# A nanobody against an Rrf2 family regulator

The target is an Rrf2 family transcriptional regulator from Bacteroidota, and the sequence shown may be one domain of the protein. The site spans helices and neighbouring loops, with nonpolar, acidic and basic side chains close together.

Target sequence: MNARFQIAVHILTLLYHANGEVYSSDFISGSVNANPALIRKELSNLRKHGLIESKEGKTGGYTLSKSAGLITLADIYNAVKPASPLGLAKNQPHPECLVGKQVNKHISVLYQDIDHNITQQLDSITLADFGKKFA

Starting nanobody sequence: QVQLQESGGGLVQAGGSLRLSCAASGRGFSKFDMAWFRQTPGKEREFVAAIRAKNGSPLYADSVKGRLTISRGNAKNTVSLQMNVLKPDDTAVYYCAAILLLDGKVYYYWGQGTQVTVSS

The predicted pose of the binder on its target:
Amino acid sequence: MNARFQIAVHILTLLYHANGEVYSSDFISGSVNANPALIRKELSNLRKHGLIESKEGKTGGYTLSKSAGLITLADIYNAVKPASPLGLAKNQPHPECLVGKQVNKHISVLYQDIDHNITQQLDSITLADFGKKFA
Amino acid sequence: QVQLQESGGGLVQAGGSLRLSCAASGRGFSKFDMAWFRQTPGKEREFVAAIRAKNGSPLYADSVKGRLTISRGNAKNTVSLQMNVLKPDDTAVYYCAAILLLDGKVYYYWGQGTQVTVSS
Repeated sequence: MNARFQIAVHILTLLYHANGEVYSSDFISGSVNANPALIRKELSNLRKHGLIESKEGKTGGYTLSKSAGLITLADIYNAVKPASPLGLAKNQPHPECLVGKQVNKHISVLYQDIDHNITQQLDSITLADFGKKFA
Repeated sequence: QVQLQESGGGLVQAGGSLRLSCAASGRGFSKFDMAWFRQTPGKEREFVAAIRAKNGSPLYADSVKGRLTISRGNAKNTVSLQMNVLKPDDTAVYYCAAILLLDGKVYYYWGQGTQVTVSS
């Protein structure tokens, strides 16, 4: 899992414990203890994925967009995961190397299986289940 | 845009069973996440169970896991909640909800509610 996943989980856990109260980006940045610009970018991304909603006006800030029982850790992972979580080699194998050609093919399948397994494991855990551990 | 009507509530003894049903009218039933919430007097609505539109996966609150089963029939625009081994703590008004994400905003559409009362 990347650093964005842990940061996103932290943000959403704060909003879960807020019990519907609105938290500002400044408050969230302080609690996460991370660069405010990075936190604002992640909040925008989480809103785009339908996990939080913004409140405008004098009391601006954020809340969960739906019940924490309706949000899984897989939803969070999918909102922040990189395109290739394990990375890809930039080299191309020699054109006549049969091993090199087969390695690239099998690695692609392996990476898809790993991403699928991560997502399935995380889909069994709700934000509510996770957040209760901090009560 | 969508209208929901619950049925199947009533009085039941502890350990008994009930089956709640939610009938949806309006467009796009198959695109909604469907959920059941419940509410006791003086408290906010509490999540009970949901079934996702995209993959049909059910989600349950910890307090009801193993006793309640949510299902949906897209052909009949219905959502059901089978409730087994009922406890007095399950006494509440049960609400059906349709949930839609549109342009980054989440919308809830609520039914009228049906009373479930579990006597000891």

All structures and binding outcomes here are computed by a model, and none is measured. Numbering runs sequentially along each chain, with no antibody scheme applied.

In the starting model, the binder's F37, F47, L59 and I99 gather around the target's L70. The binder's R52, D62 and K65 form salt bridges with the target's D75, K132 and D129, respectively. Each variant makes one or two swaps in the current lead, the best design so far, and is compared with it.

## CDR3 along the target's K66 loop

Is the variant with G104P and Y108W, both in CDR3, a gain, a loss or neutral for binding?

Result: A predicted loss. In the starting design, G104 just grazes the target's R47 and K48, while Y108 rests against the target's K66 and hydrogen-bonds to the backbone of S67. The variant cannot be placed reliably on the target. Proline restricts the backbone and tryptophan adds bulk, but this pair alone cannot show which matters. The starting design remains the lead.

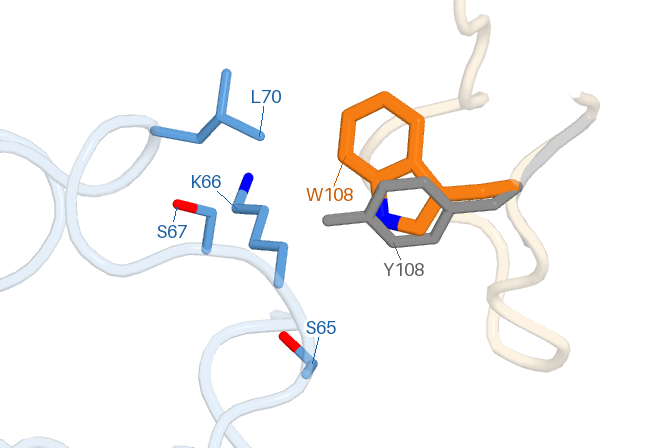
Y108W, overlaid on the earlier design's pose near the target's S65, K66, S67 and L70, with the old side chain gray, the new one orange and target residues blue. Here and below, any dashes link polar atoms that lie close in one sampled model; the text goes by what most predictions agree on, which may be fewer bonds.

Is the variant with Y108W alone a poorer binder than the current lead?

Result: Yes, it is predicted to be poorer. The binding pose is again uncertain, so tryptophan is enough to cause a loss without the proline. Its double ring may be too large for the space tyrosine occupies beside the target's K66 and S67. The swap is dropped.

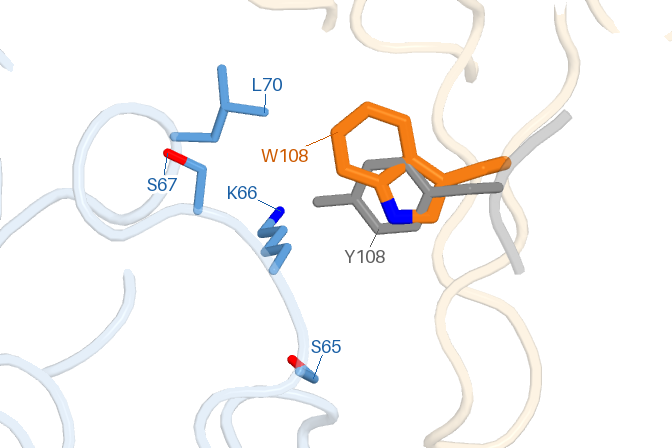
Y108W beside the target's S65, K66, S67 and L70.

## CDR2 near the target's D123 and L70

Could S57R in CDR2 give the binder a tighter hold?

Result: Yes, a tighter hold is predicted. Serine only brushes the target's D123, whereas arginine lies against it and forms a salt bridge. A long, positively charged side chain appears well suited to reaching this helical aspartate. S57R joins the lead.

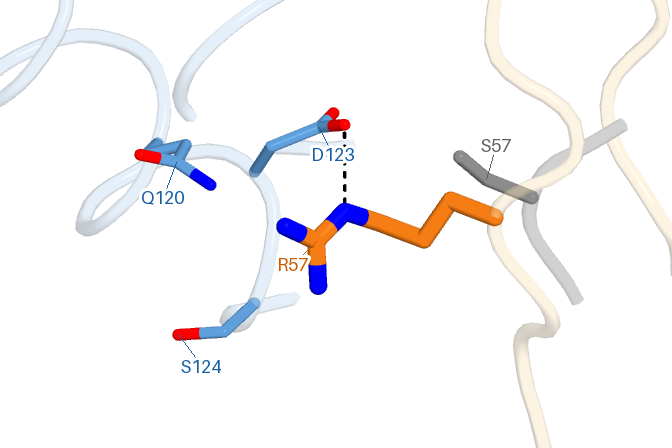
S57R with the target's Q120, D123 and S124.

What would you expect L59I, also in CDR2, to do to binding strength?

Result: The model expects it to weaken binding. Leucine contacts the target's L70 and T72, but isoleucine keeps only T72. The two residues are isomers, and branching nearer the backbone probably puts the bulk out of reach of L70. The binder's R52 gains a hydrogen bond to the backbone of the target's L70, which apparently does not compensate. L59 stays.

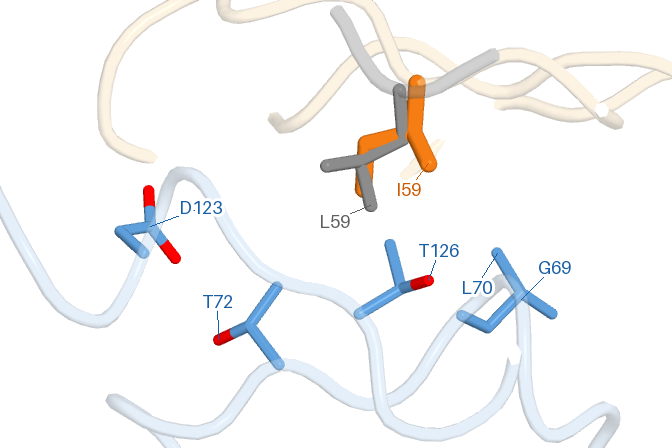
L59I among the target's G69, L70, T72, D123 and T126.

How would binding shift if the binder took on A50M in CDR2?

Result: It is predicted to weaken sharply. Alanine sits at the edge of contact with the target's L70, and with methionine the model finds no dependable pose. Several binder side chains already surround L70, so a longer one may crowd them. A50 stays.

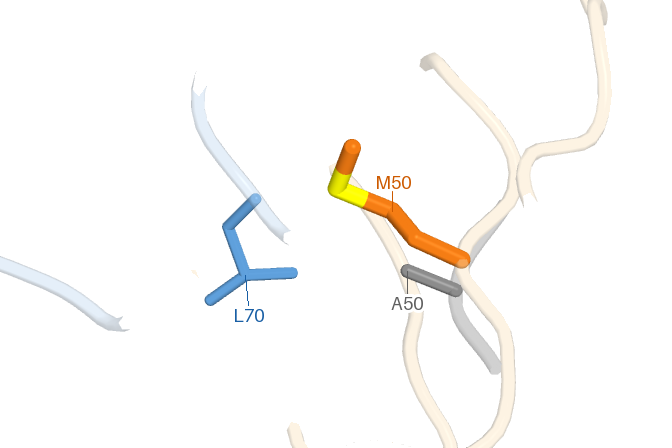
A50M next to the target's L70.

## The wider binding face

Is V106G in CDR3 a gain, a loss or neutral?

Result: A large predicted loss. In the current lead, valine sits against the target's G50, and the glycine variant has no well-defined placement. Glycine removes a nonpolar contact and makes the loop more flexible, and either effect could be responsible. V106 stays.

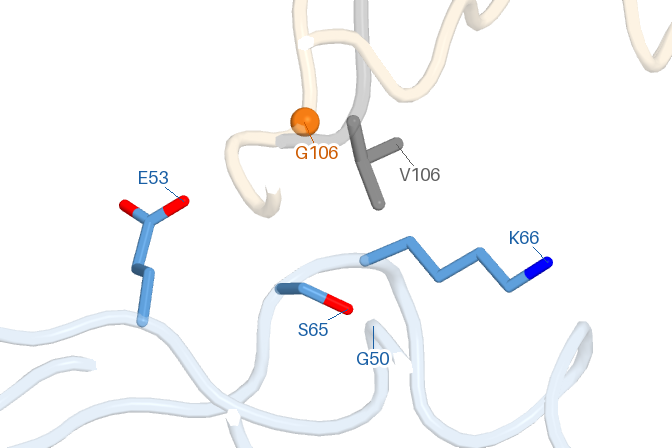
V106G near the target's G50, E53, S65 and K66.

Is the variant with N55W and R57L, both in CDR2, a poorer binder than the current lead?

Result: No, it is predicted to be about equivalent. N55 gives up a hydrogen bond to the target's D123, and R57 gives up its salt bridge to the same residue. In exchange, W55 spreads across the target's H116, T119, Q120 and D123, and the backbone of L57 hydrogen-bonds to D123. Broader contact with the helix may offset the lost charge pair, though neither swap is isolated. The lead is unchanged.

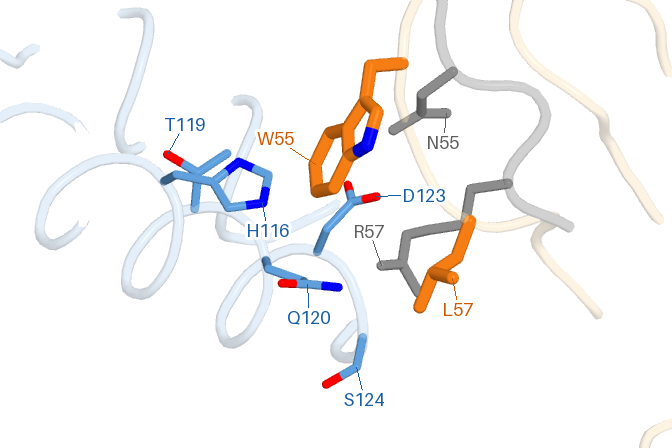
N55W and R57L along the target's H116, T119, Q120, D123 and S124.

Could A35E in CDR1, together with Y108D in CDR3, tighten the hold?

Result: No, the predicted hold is much looser. In the current lead, A35 has no consistent target contact, and Y108 now only skims the target's S65, K66, S67 and L70. The variant yields no trustworthy pose. Two new negative charges near a nonpolar patch could be costly to shield from water, but their effects cannot be separated. Both swaps are dropped.

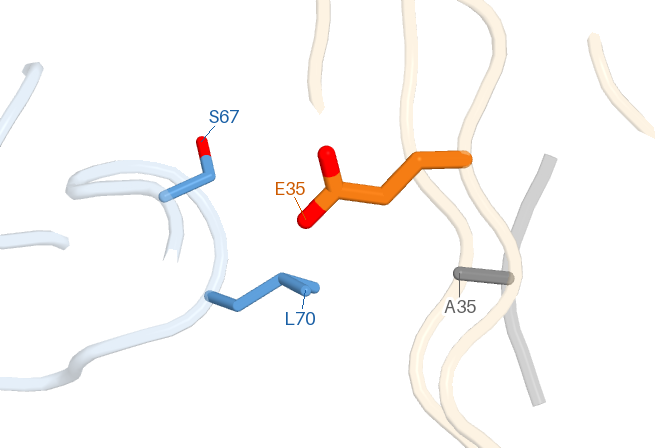
A35E with the target's S67 and L70.

## CDR2 and the target's D75 and D123

What would you expect R52Y in CDR2 to do to binding strength?

Result: It is expected to weaken binding greatly. In the current lead, R52 forms salt bridges with the target's D75 and D123, despite lying near the like-charged K66. Tyrosine cannot form those bridges, and the pose becomes uncertain. Positive charge at this position probably helps anchor the binder. R52 stays.

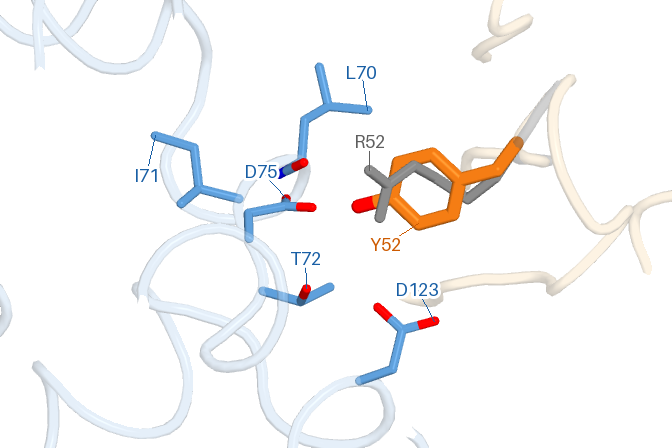
R52Y, overlaid on the earlier design's pose, with the target's L70, I71, T72, D75 and D123.

How would binding shift with R57V in CDR2?

Result: It would likely weaken, according to the model. Short, uncharged valine hardly reaches the target's D123, so arginine's close contact and salt bridge both go. The binder's R52 also loses its bridge to D123, while L59 gains contact with the target's T126. Unlike the earlier leucine variant, this one has no W55 that might make up the difference. R57 stays.

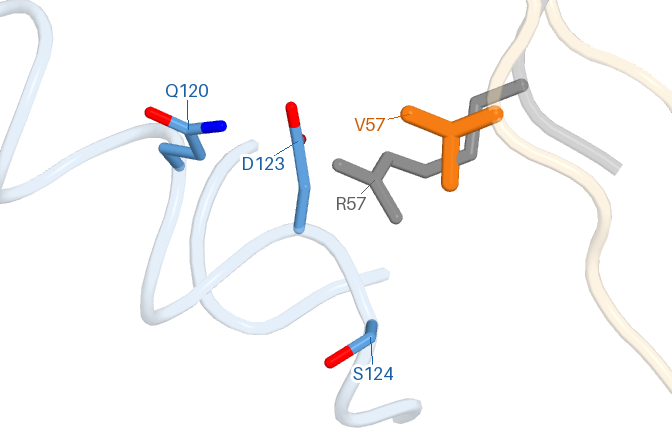
R57V with the target's Q120, D123 and S124.

Is the CDR2 pair R52Y and N55L a gain, a loss or neutral?

Result: A large predicted loss. The swaps remove the groups behind R52's bridges to the target's D75 and D123 and N55's hydrogen bond to D123, and no reliable complex emerges. R52Y alone already has a large effect, so N55L offers no rescue and its own cost is unknown. Neither swap is kept.

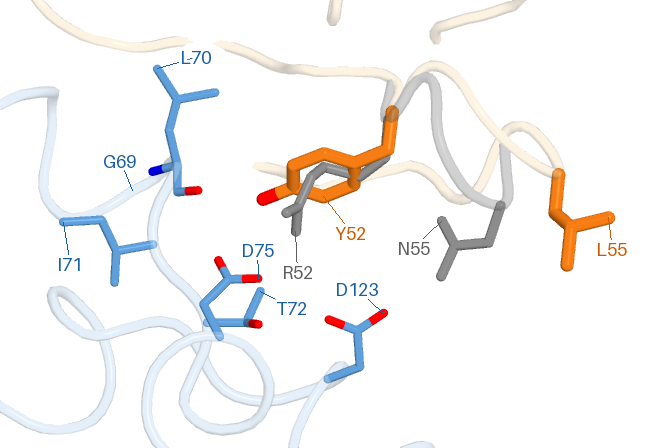
R52Y and N55L, overlaid on the earlier design's pose, near the target's G69, L70, I71, T72, D75 and D123.

## CDR3 and its surroundings

Is the Y108I variant a poorer binder than the current lead?

Result: Yes, it is predicted to be far poorer. Tyrosine makes only light contact with the target's S65, K66, S67 and L70, yet isoleucine leaves the binder without a convincing pose. Such faint contacts do not explain so large an effect. A branched, nonpolar side chain may fit poorly where a flat ring sat. The swap is dropped.

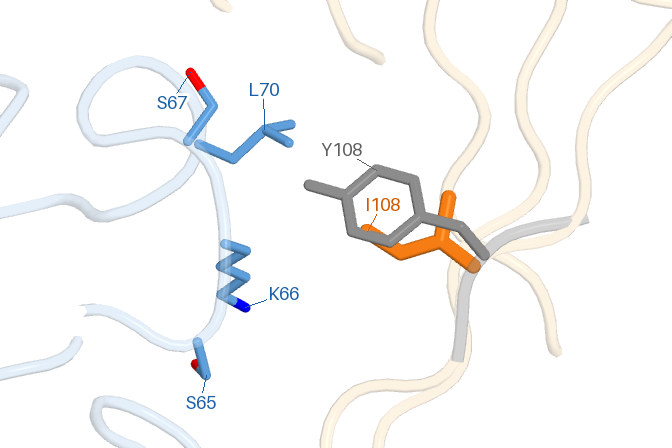
Y108I, overlaid on the earlier design's pose, beside the target's S65, K66, S67 and L70.

Could Y108H give the binder a tighter hold?

Result: Yes, the modelled hold is tighter. Histidine settles against the target's K66, which tyrosine only grazes in the lead, and the binder's A50 comes into closer contact with the target's L70. Set beside tryptophan and isoleucine, this suggests that the position prefers a compact, flat, polar ring. Y108H joins S57R in the lead.

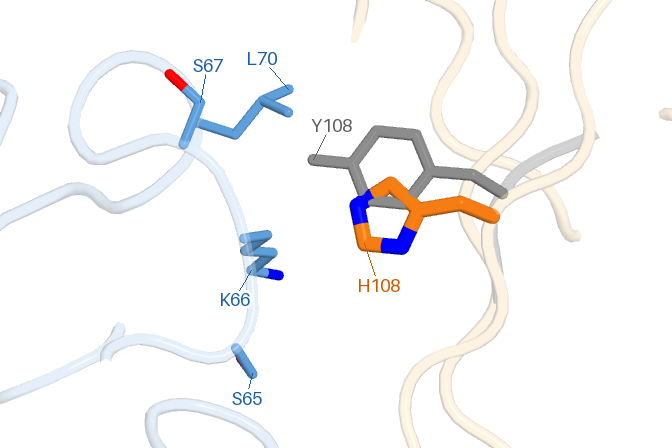
Y108H beside the target's S65, K66, S67 and L70.

What would you expect D103E in CDR3 to do to binding strength?

Result: Probably nothing, by the model's prediction. Neither aspartate nor glutamate makes lasting contact with the target. The swap keeps the charge and adds one carbon where that seems to matter little. The lead keeps D103.

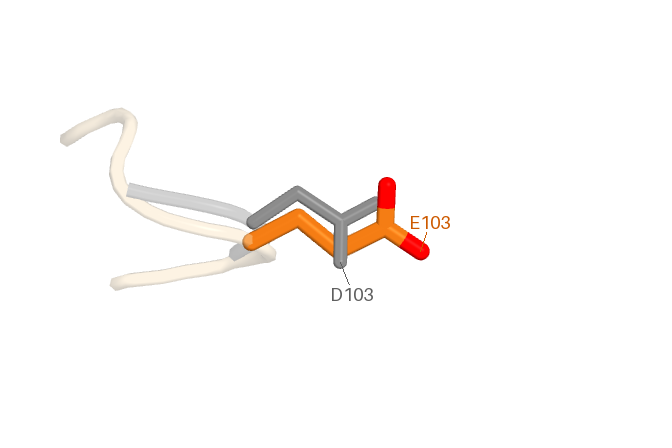
D103E, with no target residue close enough to be drawn.

## CDR2 and CDR3 across the site

How would binding shift if the binder took on R52N and L59Y in CDR2?

Result: It is predicted to weaken greatly. In the lead, R52 bridges to the target's D75 and D123, and L59 nestles against its L70 and T72. The model cannot settle on a pose for the variant. Asparagine lacks arginine's charge and reach, and tyrosine may crowd the leucine's space. This fits the earlier losses at both positions, but neither swap can be singled out, and both are dropped.

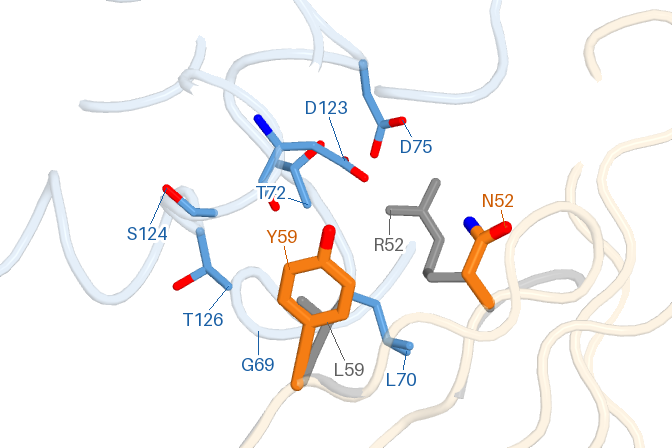
R52N and L59Y, overlaid on the earlier design's pose, among the target's G69, L70, T72, D75, D123, S124 and T126.

Is the variant with P58L in CDR2 and G104E in CDR3 a gain, a loss or neutral?

Result: A predicted gain. Where glycine scarcely meets the target's R47 and K48, glutamate forms a salt bridge with R47 and lies against K48. Position 58 has no regular target contact as either proline or leucine. Elsewhere, the binder's R57 gains a hydrogen bond to the target's Q120, and R52 loses its bridge to D123. The new charge pair is a plausible cause, but P58L could also help by reshaping CDR2. Both swaps enter the lead.

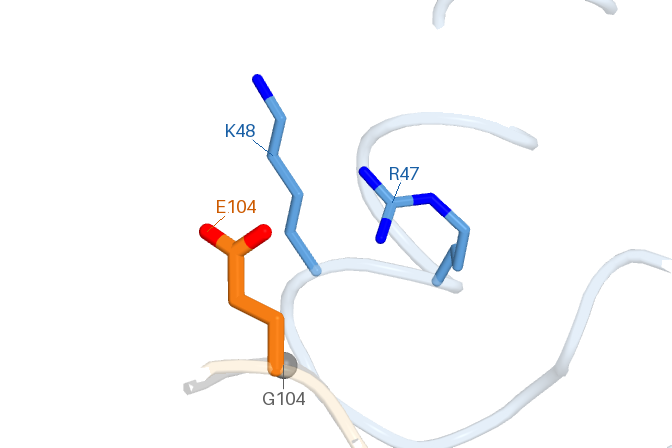
G104E with the target's R47 and K48.

## The whole interface

The best design overall carries S57R, P58L, G104E and Y108H. It is predicted to bind far better than the starting nanobody, and its interface is modelled with confidence.

Final nanobody sequence: QVQLQESGGGLVQAGGSLRLSCAASGRGFSKFDMAWFRQTPGKEREFVAAIRAKNGRLLYADSVKGRLTISRGNAKNTVSLQMNVLKPDDTAVYYCAAILLLDEKVYHYWGQGTQVTVSS

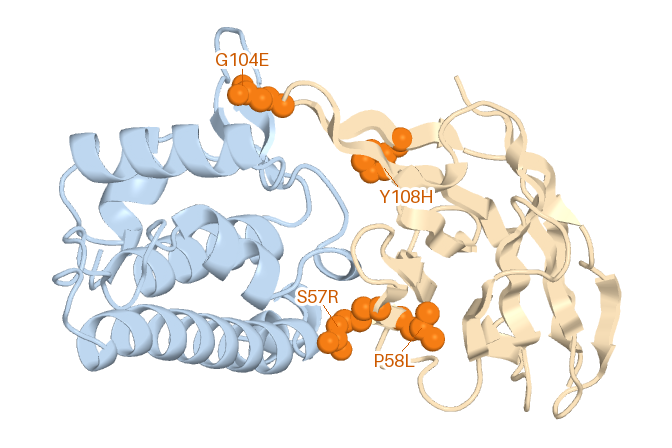
The whole final complex, with the target pale blue, the binder pale orange and the side chains that differ from the start shown as orange spheres.

The predictions favor a closely fitted nonpolar pocket for the target's L70, built from the binder's F37, F47, L59 and I99, with a small residue at position 50. Nearby, the binder's L101 and V106 cover the target's G50, and a compact histidine ring at 108 suits the target's K66.

Around this core, they favor complementary charges. The binder's R52 meets the target's D75, and R57 meets D123, supported by a hydrogen bond from N55. Tryptophan at 55 with leucine at 57 is a comparable alternative. The binder's E104 faces the target's R47 and K48, although its benefit is seen only together with L58. The framework's D62 and K65 keep their bridges to the target's K132 and D129, but no variant tests them.

In the binder, the predictions argue against replacing R52 with tyrosine or, by inference, other uncharged residues. They also disfavor methionine at 50, valine at 57, isoleucine at 59, glycine at 106, tryptophan or isoleucine at 108, and acidic residues placed together at 35 and 108.